Engineer: The target is barrier-to-autointegration factor-like protein.

Target sequence: MEFRGSVTNEFSKGKEYYEAETMTNTSQKHKNFVGEPMKEKSVKELAGIGIVLGGRLEEKGFLKAKDVLGQFLLLKQDRDSFKNWLHQVCFARNKQSEDCYRCLREWCDSFI

Starting nanobody, numbered sequentially along the chain: EVQLVESGGGLVQAGGSLRLSCVASGITISSDILAWYRQPPGNERDWVATITSGGTAYADSVKGRFTVSRDNAKNTLYLQMNSLEPEDTATYYCWDAVYVIWGQGTLVTVSS

Predicted structure:
């Protein structure tokens, strides 16, 4: 895949390529998630949360996206607190936790 | 047909107390994510408190004065408001995250 302009304002080739690919995949999950009430959707429907991270969340009792939303709200929608929690609970890396944060933040902006 | 109905609002003097109730129907609140929001006259809706199976959280402006709780047997969410201030004057809304349902609201007026 060819490198293009930055997905962020930084133009590191490796970082730009990795982030662009990740954002493209997460962008579709993000769009699907933020467009409607989450109801009983699986944690795996959250942007940034795939089969591996979702499985780890499920093992800790976070079966549904609403369970992760609950923690997000308990942390007062604070970005760094939420990302740290997600890393602690399921070992999400920075990009995965950022994608999940933005997904929930935008969902809340749309429905609260 | 999920429905949330708030009650318990009214006029109270500064320093007083009031308990709001939110009776839920069509859902079971024990496993749900519920919150109180308030909308001061002429302003945007502000978050007040959240309750999940994992705990509770409060806005800084109400911490130590307000307590959110629930009675699962009555399917009812409560907001106990103590040491009320005129700035607490608002319409208070109950919210369910799972179905993105708001109640009609109950007006609290705190006079000086």
């Amino acid at each position: 895949m060819e490198f293009r302009g930055s997905v962020t304002n930084e133009f590191s080739k490796g970082k730009e390529y990795y982030e662009a690919e990740t954002m493209t995949n997460t962008s579709q999950k993000h769009k699907n998630f933020v467009g409607e009430p989450m109801k009983e959707k699986s944690v795996k429907e959250l942007a940034g949360i795939g089969i591996v991270l979702g499985g780890r969340l499920e093992e800790k009792g976070f079966l549904k996206a609403k369970d992760v939303l609950g923690q997000f709200l308990l942390l007062k929608q604070d970005r760094d607190s939420f990302k740290n929690w997600l890393h602690q609970v399921c070992f999400a890396r920075n990009k995965q936790s950022e994608d999940c944060y933005r997904c929930l933040r935008e969902w809340c902006d749309s429905f609260i | 047909e999920v429905q949330l109905v708030e009650s318990g609002g009214g006029l109270v003097q500064a320093g007083g107390s009031l308990r709001l109730s939110c009776v839920a129907s069509g859902i079971t609140i024990s496993s749900d994510i519920l919150a109180w929001y308030r909308q001061p006259p002429g302003n945007e809706r502000d978050w007040v408190a959240t309750i999940t199976s994992g705990g509770t959280a409060y806005a800084d402006s109400v911490k130590g004065r307000f307590t959110v709780s629930r009675d699962n047997a009555k399917n009812t969410l409560y907001l106990q408001m103590n040491s009320l201030e005129p700035e607490d004057t608002a319409t208070y809304y109950c919210w369910d995250a799972v179905y993105v349902i708001w109640g009609q609201g109950t007006l609290v007026t705190v006079s000086s």

Analyst: Every structure and binding outcome here comes from prediction, not measurement.

Engineer: What does T52V+A57L+Y99S do to the nanobody?

Analyst: Computed binding goes up, making this the reference, the design that new substitutions build on. In CDR2, V52 keeps threonine's contacts with target G70 and L74, while L57 reaches target L73 as well as L74. In CDR3, S99 loses tyrosine's packing against target K39. Greasier side chains plausibly suit those helical leucines, but no substitution can be credited alone.

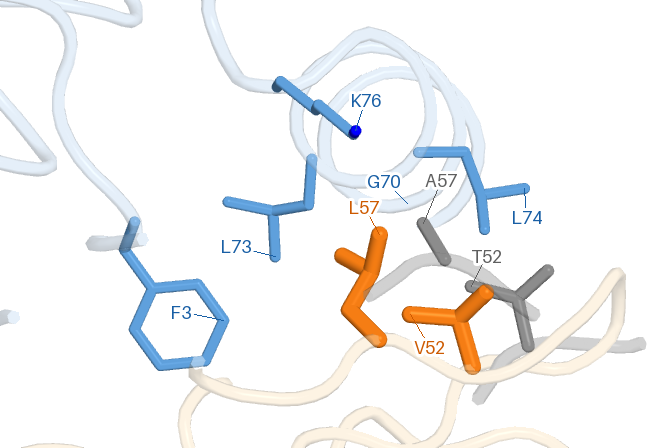
A57L and T52V are shown near target G70, L73 and L74, with old side chains gray, new ones orange and target residues blue. In every panel, a dashed line is a polar contact in that particular model; only those that persist from model to model count as bonds in the text.

Engineer: What about putting tyrosine back with S99Y?

Analyst: It is predicted to strengthen binding. Serine only grazes target P37, whereas tyrosine lies against K39 and E40 in that loop and hydrogen-bonds to E40. Binder V98 also gains a backbone hydrogen bond with target M38. The reference now carries T52V+A57L.

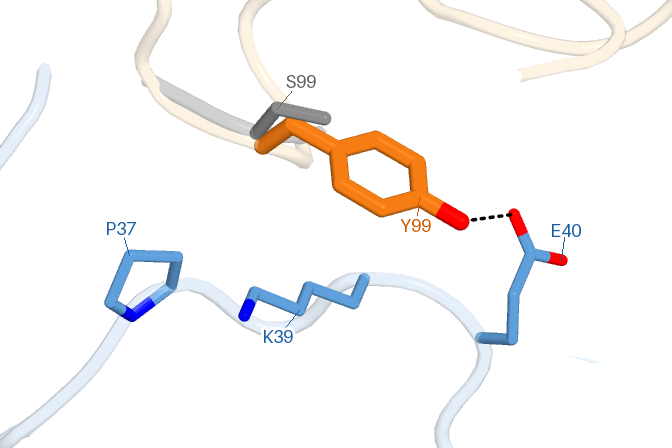
S99Y is shown beside target P37, K39 and E40.

Engineer: How does V52A+T56N+Y99V fare?

Analyst: Computed binding drops sharply, so the reference stays. No reliable bound arrangement emerges to inspect. Shrinking binder V52 and Y99 may remove packing from the target's helix and loop at once.

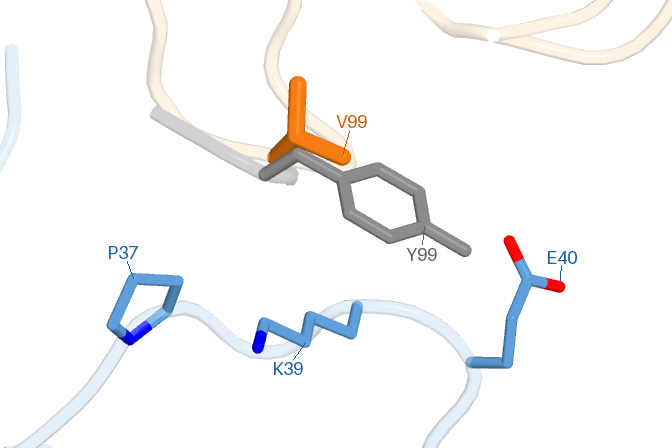
Y99V is shown with target P37, K39 and E40.

Engineer: And G54E+V98E+Y99H?

Analyst: This round is predicted to weaken binding greatly, and the nanobody's placement becomes uncertain. In the reference, binder V98 nestles against target M38, K39 and K66. A charge may be unwelcome there, though the other substitutions could also be responsible.

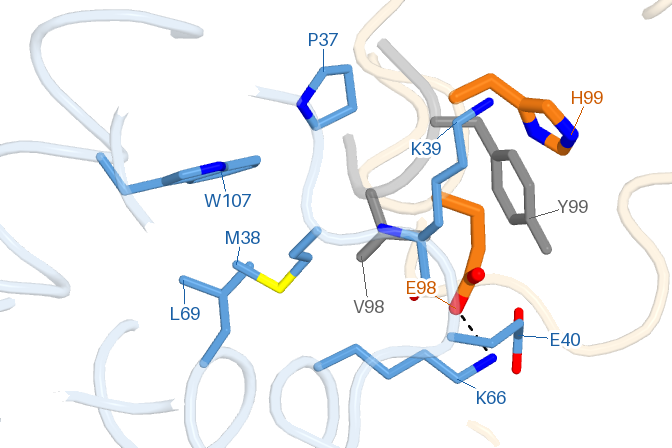
V98E and Y99H are shown near target M38, K39, E40 and K66.

Engineer: What happens with S31D+I33L+G55S?

Analyst: Computed binding goes far down. In CDR1, L33 keeps target L69 and L73 but loses isoleucine's contacts with K66 and G70. Binder D31 only brushes target K66, forming no salt bridge, and new packing between binder S55 and target L74 does not rescue the combination.

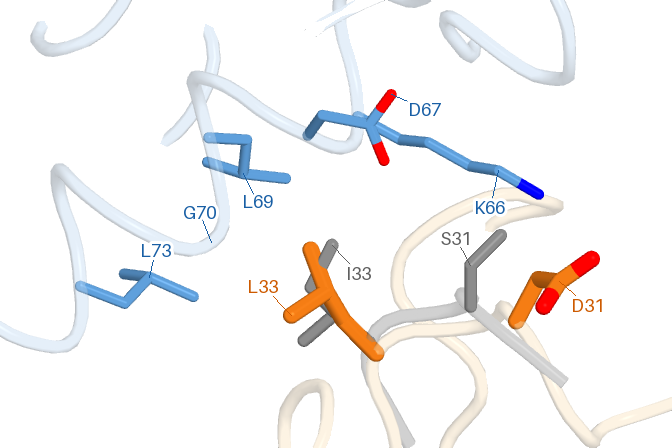
I33L and S31D are shown with target K66, D67, L69, G70 and L73.

Engineer: What comes of I33T+L57F+Y99F?

Analyst: A large fall in computed binding, with no dependable model of the complex. Threonine brings polarity to where binder I33 meets target L69 and L73, and phenylalanine at 99 lacks tyrosine's hydroxyl for bonding to target E40. Either could matter, as could the ring at 57.

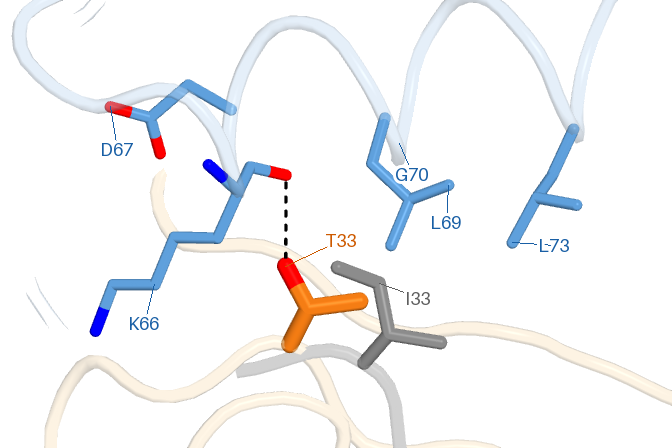
I33T is shown near target K66, L69, G70 and L73.

Engineer: How about D32L+V52I+L57V?

Analyst: Binding is predicted to weaken substantially. Binder D32 loses its salt bridge to target K66, and the leucine finds no lasting partner. I52 keeps valine's contacts, while V57 meets target L74 and K76 instead of L73. The whole nanobody shifts, so the lost charge pair is only one candidate cause.

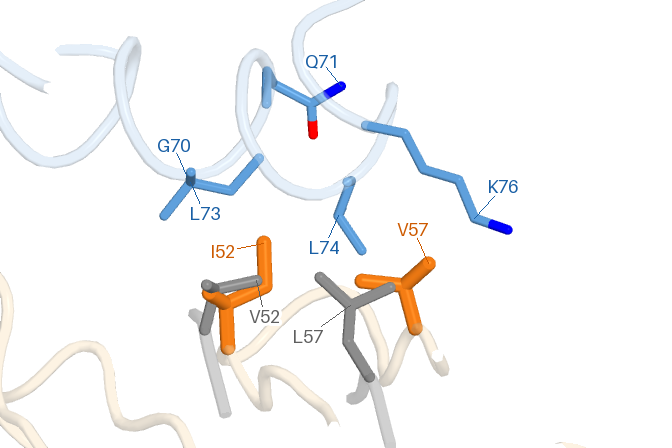
V52I and L57V are shown with target G70, L73, L74 and K76.

Engineer: What does I33L do alone?

Analyst: Computed binding goes down. Leucine again holds target L69 and L73 while letting go of K66 and G70. It matches isoleucine in size and is similarly nonpolar, which suggests that shape matters here.

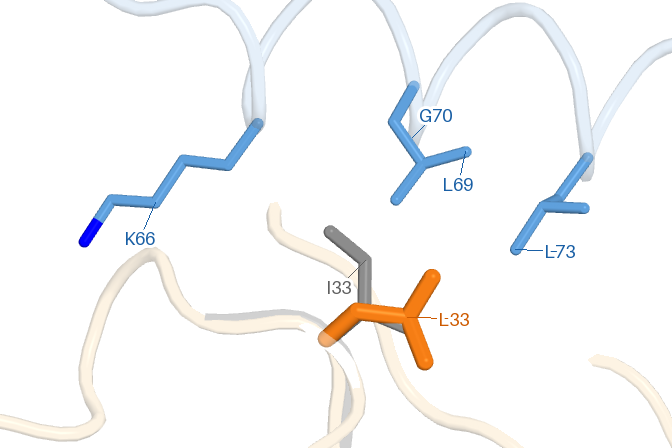
I33L is shown beside target K66, L69, G70 and L73.

Engineer: And S31N?

Analyst: Computed binding is essentially unchanged, and the reference keeps serine. Both side chains only skim target K66 and D67, so this polar exchange probably has little to disturb.

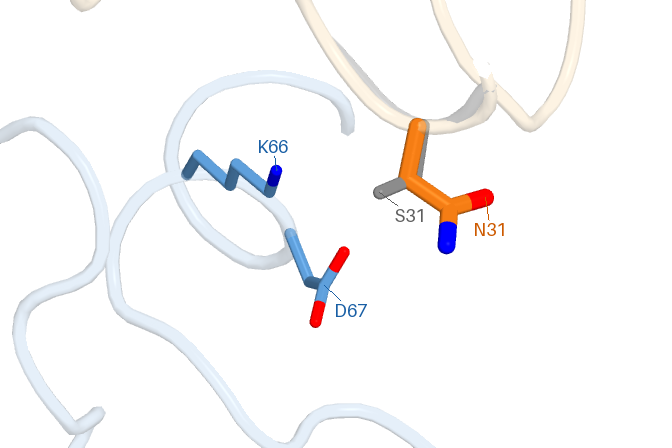
S31N is shown near target K66 and D67.

Engineer: Where does G54A+V98L+Y99E lead?

Analyst: To much weaker predicted binding. Binder L98 retains valine's packing partners but loses the backbone hydrogen bond to target M38. E99 still rests against target K39 but gives up E40, and A54 stays marginal to target L74. A poorer fit along the target loop is a likely contributor.

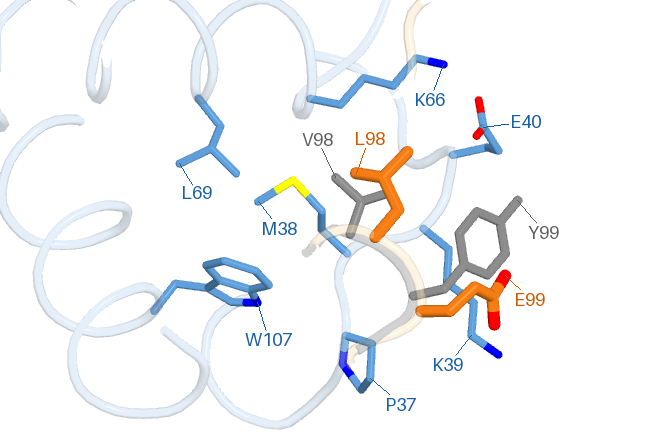
V98L and Y99E are shown with target M38, K39, E40 and K66.

Engineer: What is the effect of Y99N?

Analyst: It is predicted to weaken binding. Asparagine hardly reaches target K39 and loses both the packing and the hydrogen bond with E40. A polar group seems insufficient without tyrosine's reach and broad ring.

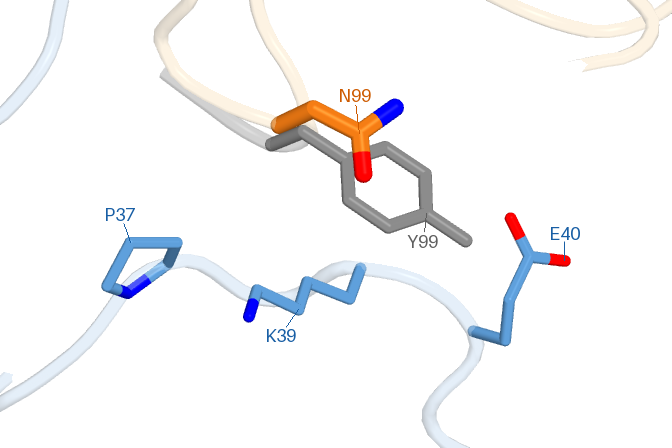
Y99N is shown beside target P37, K39 and E40.

Engineer: And D32N+V98E+Y99D?

Analyst: Computed binding falls steeply. New salt bridges join binder E98 to target K66 and binder D99 to target K39. However, the bridge from binder D32 and the tyrosine packing disappear, and E98 sits near the like-charged target E40. The new charge pairs apparently cannot repay those costs.

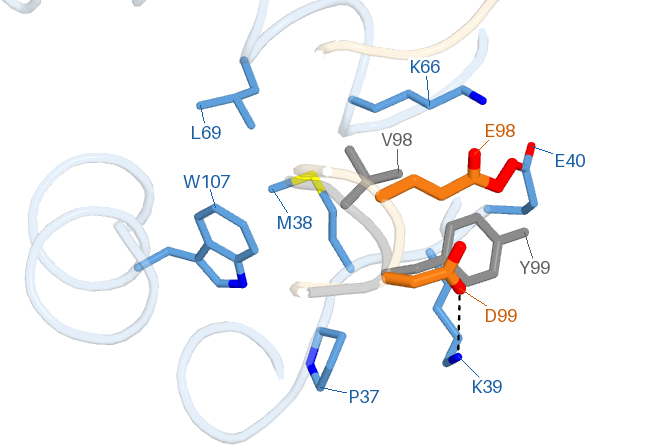
V98E and Y99D are shown near target K39, E40 and K66.

Engineer: How does I33P fare?

Analyst: Computed binding goes up, and proline joins the reference. It contacts target L69 and L73 but gives up K66 and G70, just as leucine does, so contacts do not explain the gain. Proline's ring restricts the backbone and may hold CDR1 in a suitable shape.

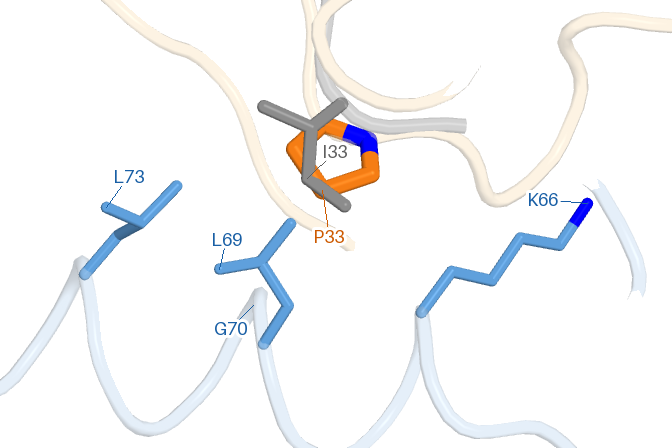
I33P is shown with target K66, L69, G70 and L73.

Engineer: What about L57P?

Analyst: That is predicted to weaken binding severely. In this reference, binder L57 only grazes target L73, L74 and K76. Proline makes no stable contact, and binder P33 also loses target L73. So large an effect from a light contact suggests that proline disturbs the CDR2 backbone.

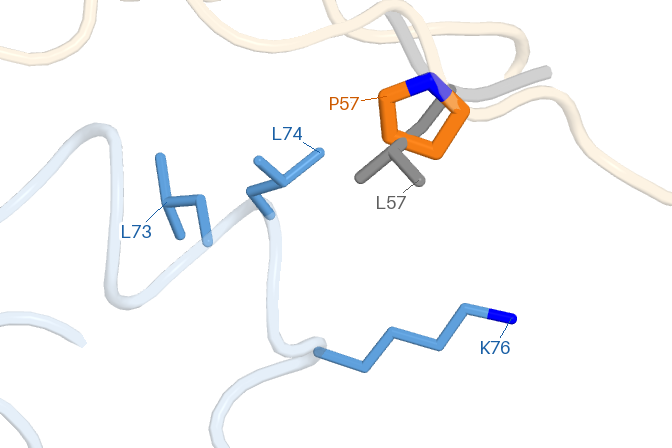
L57P is shown near target L73, L74 and K76.

Engineer: What does Y99D do by itself?

Analyst: Computed binding goes down a long way. Aspartate merely brushes target P37 and K39, with no salt bridge this time. Tyrosine's contacts vanish, along with those of binder P33 to target L73 and the V98 backbone to target M38. The ring may help seat the wider interface.

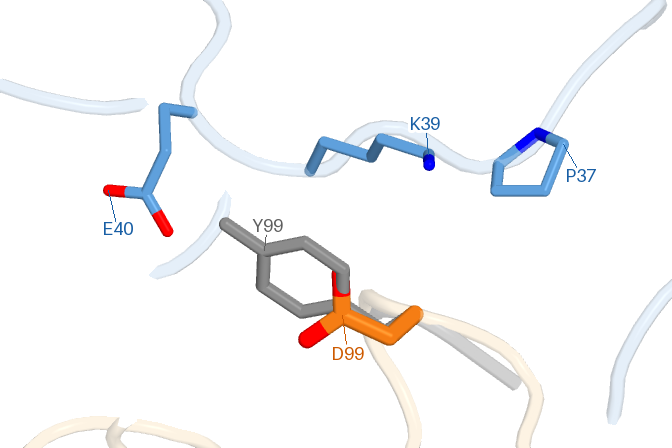
Y99D is shown with target P37, K39 and E40.

Engineer: And P33Y?

Analyst: Predicted binding is far weaker, and the nanobody cannot be placed with confidence. Tyrosine may be too bulky for the spot proline occupies against target L69 and L73.

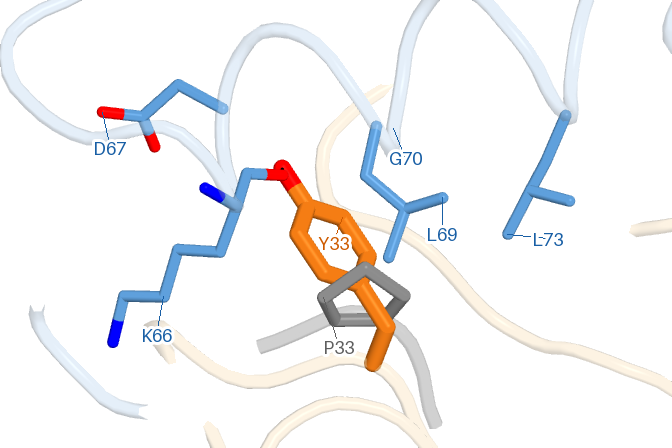
P33Y is shown beside target K66, L69, G70 and L73.

Engineer: How does P33A compare with the reference?

Analyst: Computed binding goes down. Alanine scarcely reaches target L69 and L73, and binder V98 loses its packing and backbone bond with target M38. A methyl group probably offers too little surface, and proline's restraint is gone too.

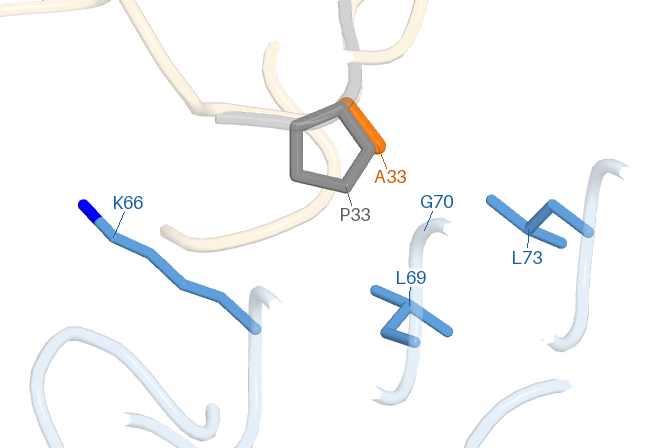
P33A is shown near target K66, L69, G70 and L73.

Engineer: What happens with V98I?

Analyst: It is predicted to weaken binding, so valine stays. Isoleucine keeps the backbone bonds to target M38 and K39 and the packing against those residues and K66. The contacts leave this loss unexplained.

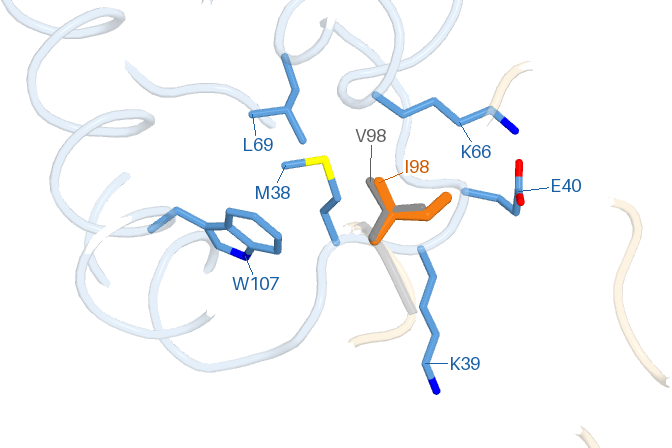
V98I is shown with target M38, K39 and K66.

Engineer: Which design comes out best overall?

Analyst: The one carrying I33P+T52V+A57L. Its computed binding is far stronger than the starting nanobody's, and its interface is predicted with confidence.

Final sequence: EVQLVESGGGLVQAGGSLRLSCVASGITISSDPLAWYRQPPGNERDWVATIVSGGTLYADSVKGRFTVSRDNAKNTLYLQMNSLEPEDTATYYCWDAVYVIWGQGTLVTVSS

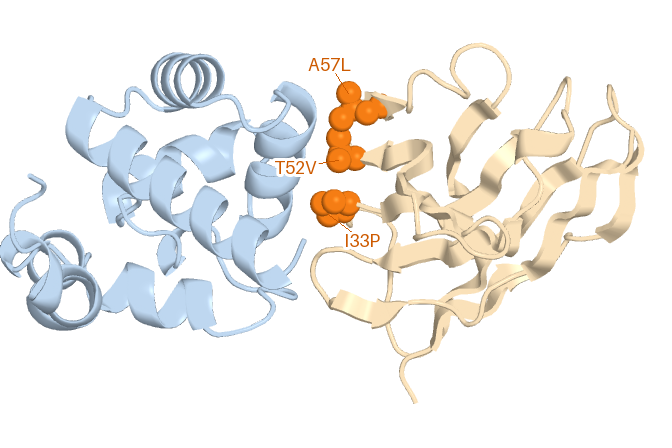
The final complex is shown with the target pale blue, the binder pale orange and side chains that differ from the start as orange spheres.

Engineer: What does this target want from a binder?

Analyst: Along the target loop from P37 to E40, the predictions favor valine at binder position 98, its backbone bonded to target M38 and K39, and tyrosine at 99, supplying both ring packing and a hydrogen bond. Nearby, binder W95 meets target I112 and binder V100 meets target P37 and F111, though neither position is varied.

Against the helical patch of target L69, G70, L73 and L74, they favor compact nonpolar residues: proline at binder 33 and valine at 52, accompanied by leucine at 57. The separate contributions of those last two are unresolved. Target K66 takes a salt bridge from binder D32 and, in the final model, a hydrogen bond from S31, a position that tolerates asparagine in an earlier reference.

The predictions disfavor short polar or acidic replacements at binder 99, leucine, alanine or tyrosine at 33, proline at 57, and even the modest enlargement to isoleucine at 98. Every design that adds an acidic residue has much weaker computed binding despite the target's lysines, so close fit appears to count for more than extra charge pairs.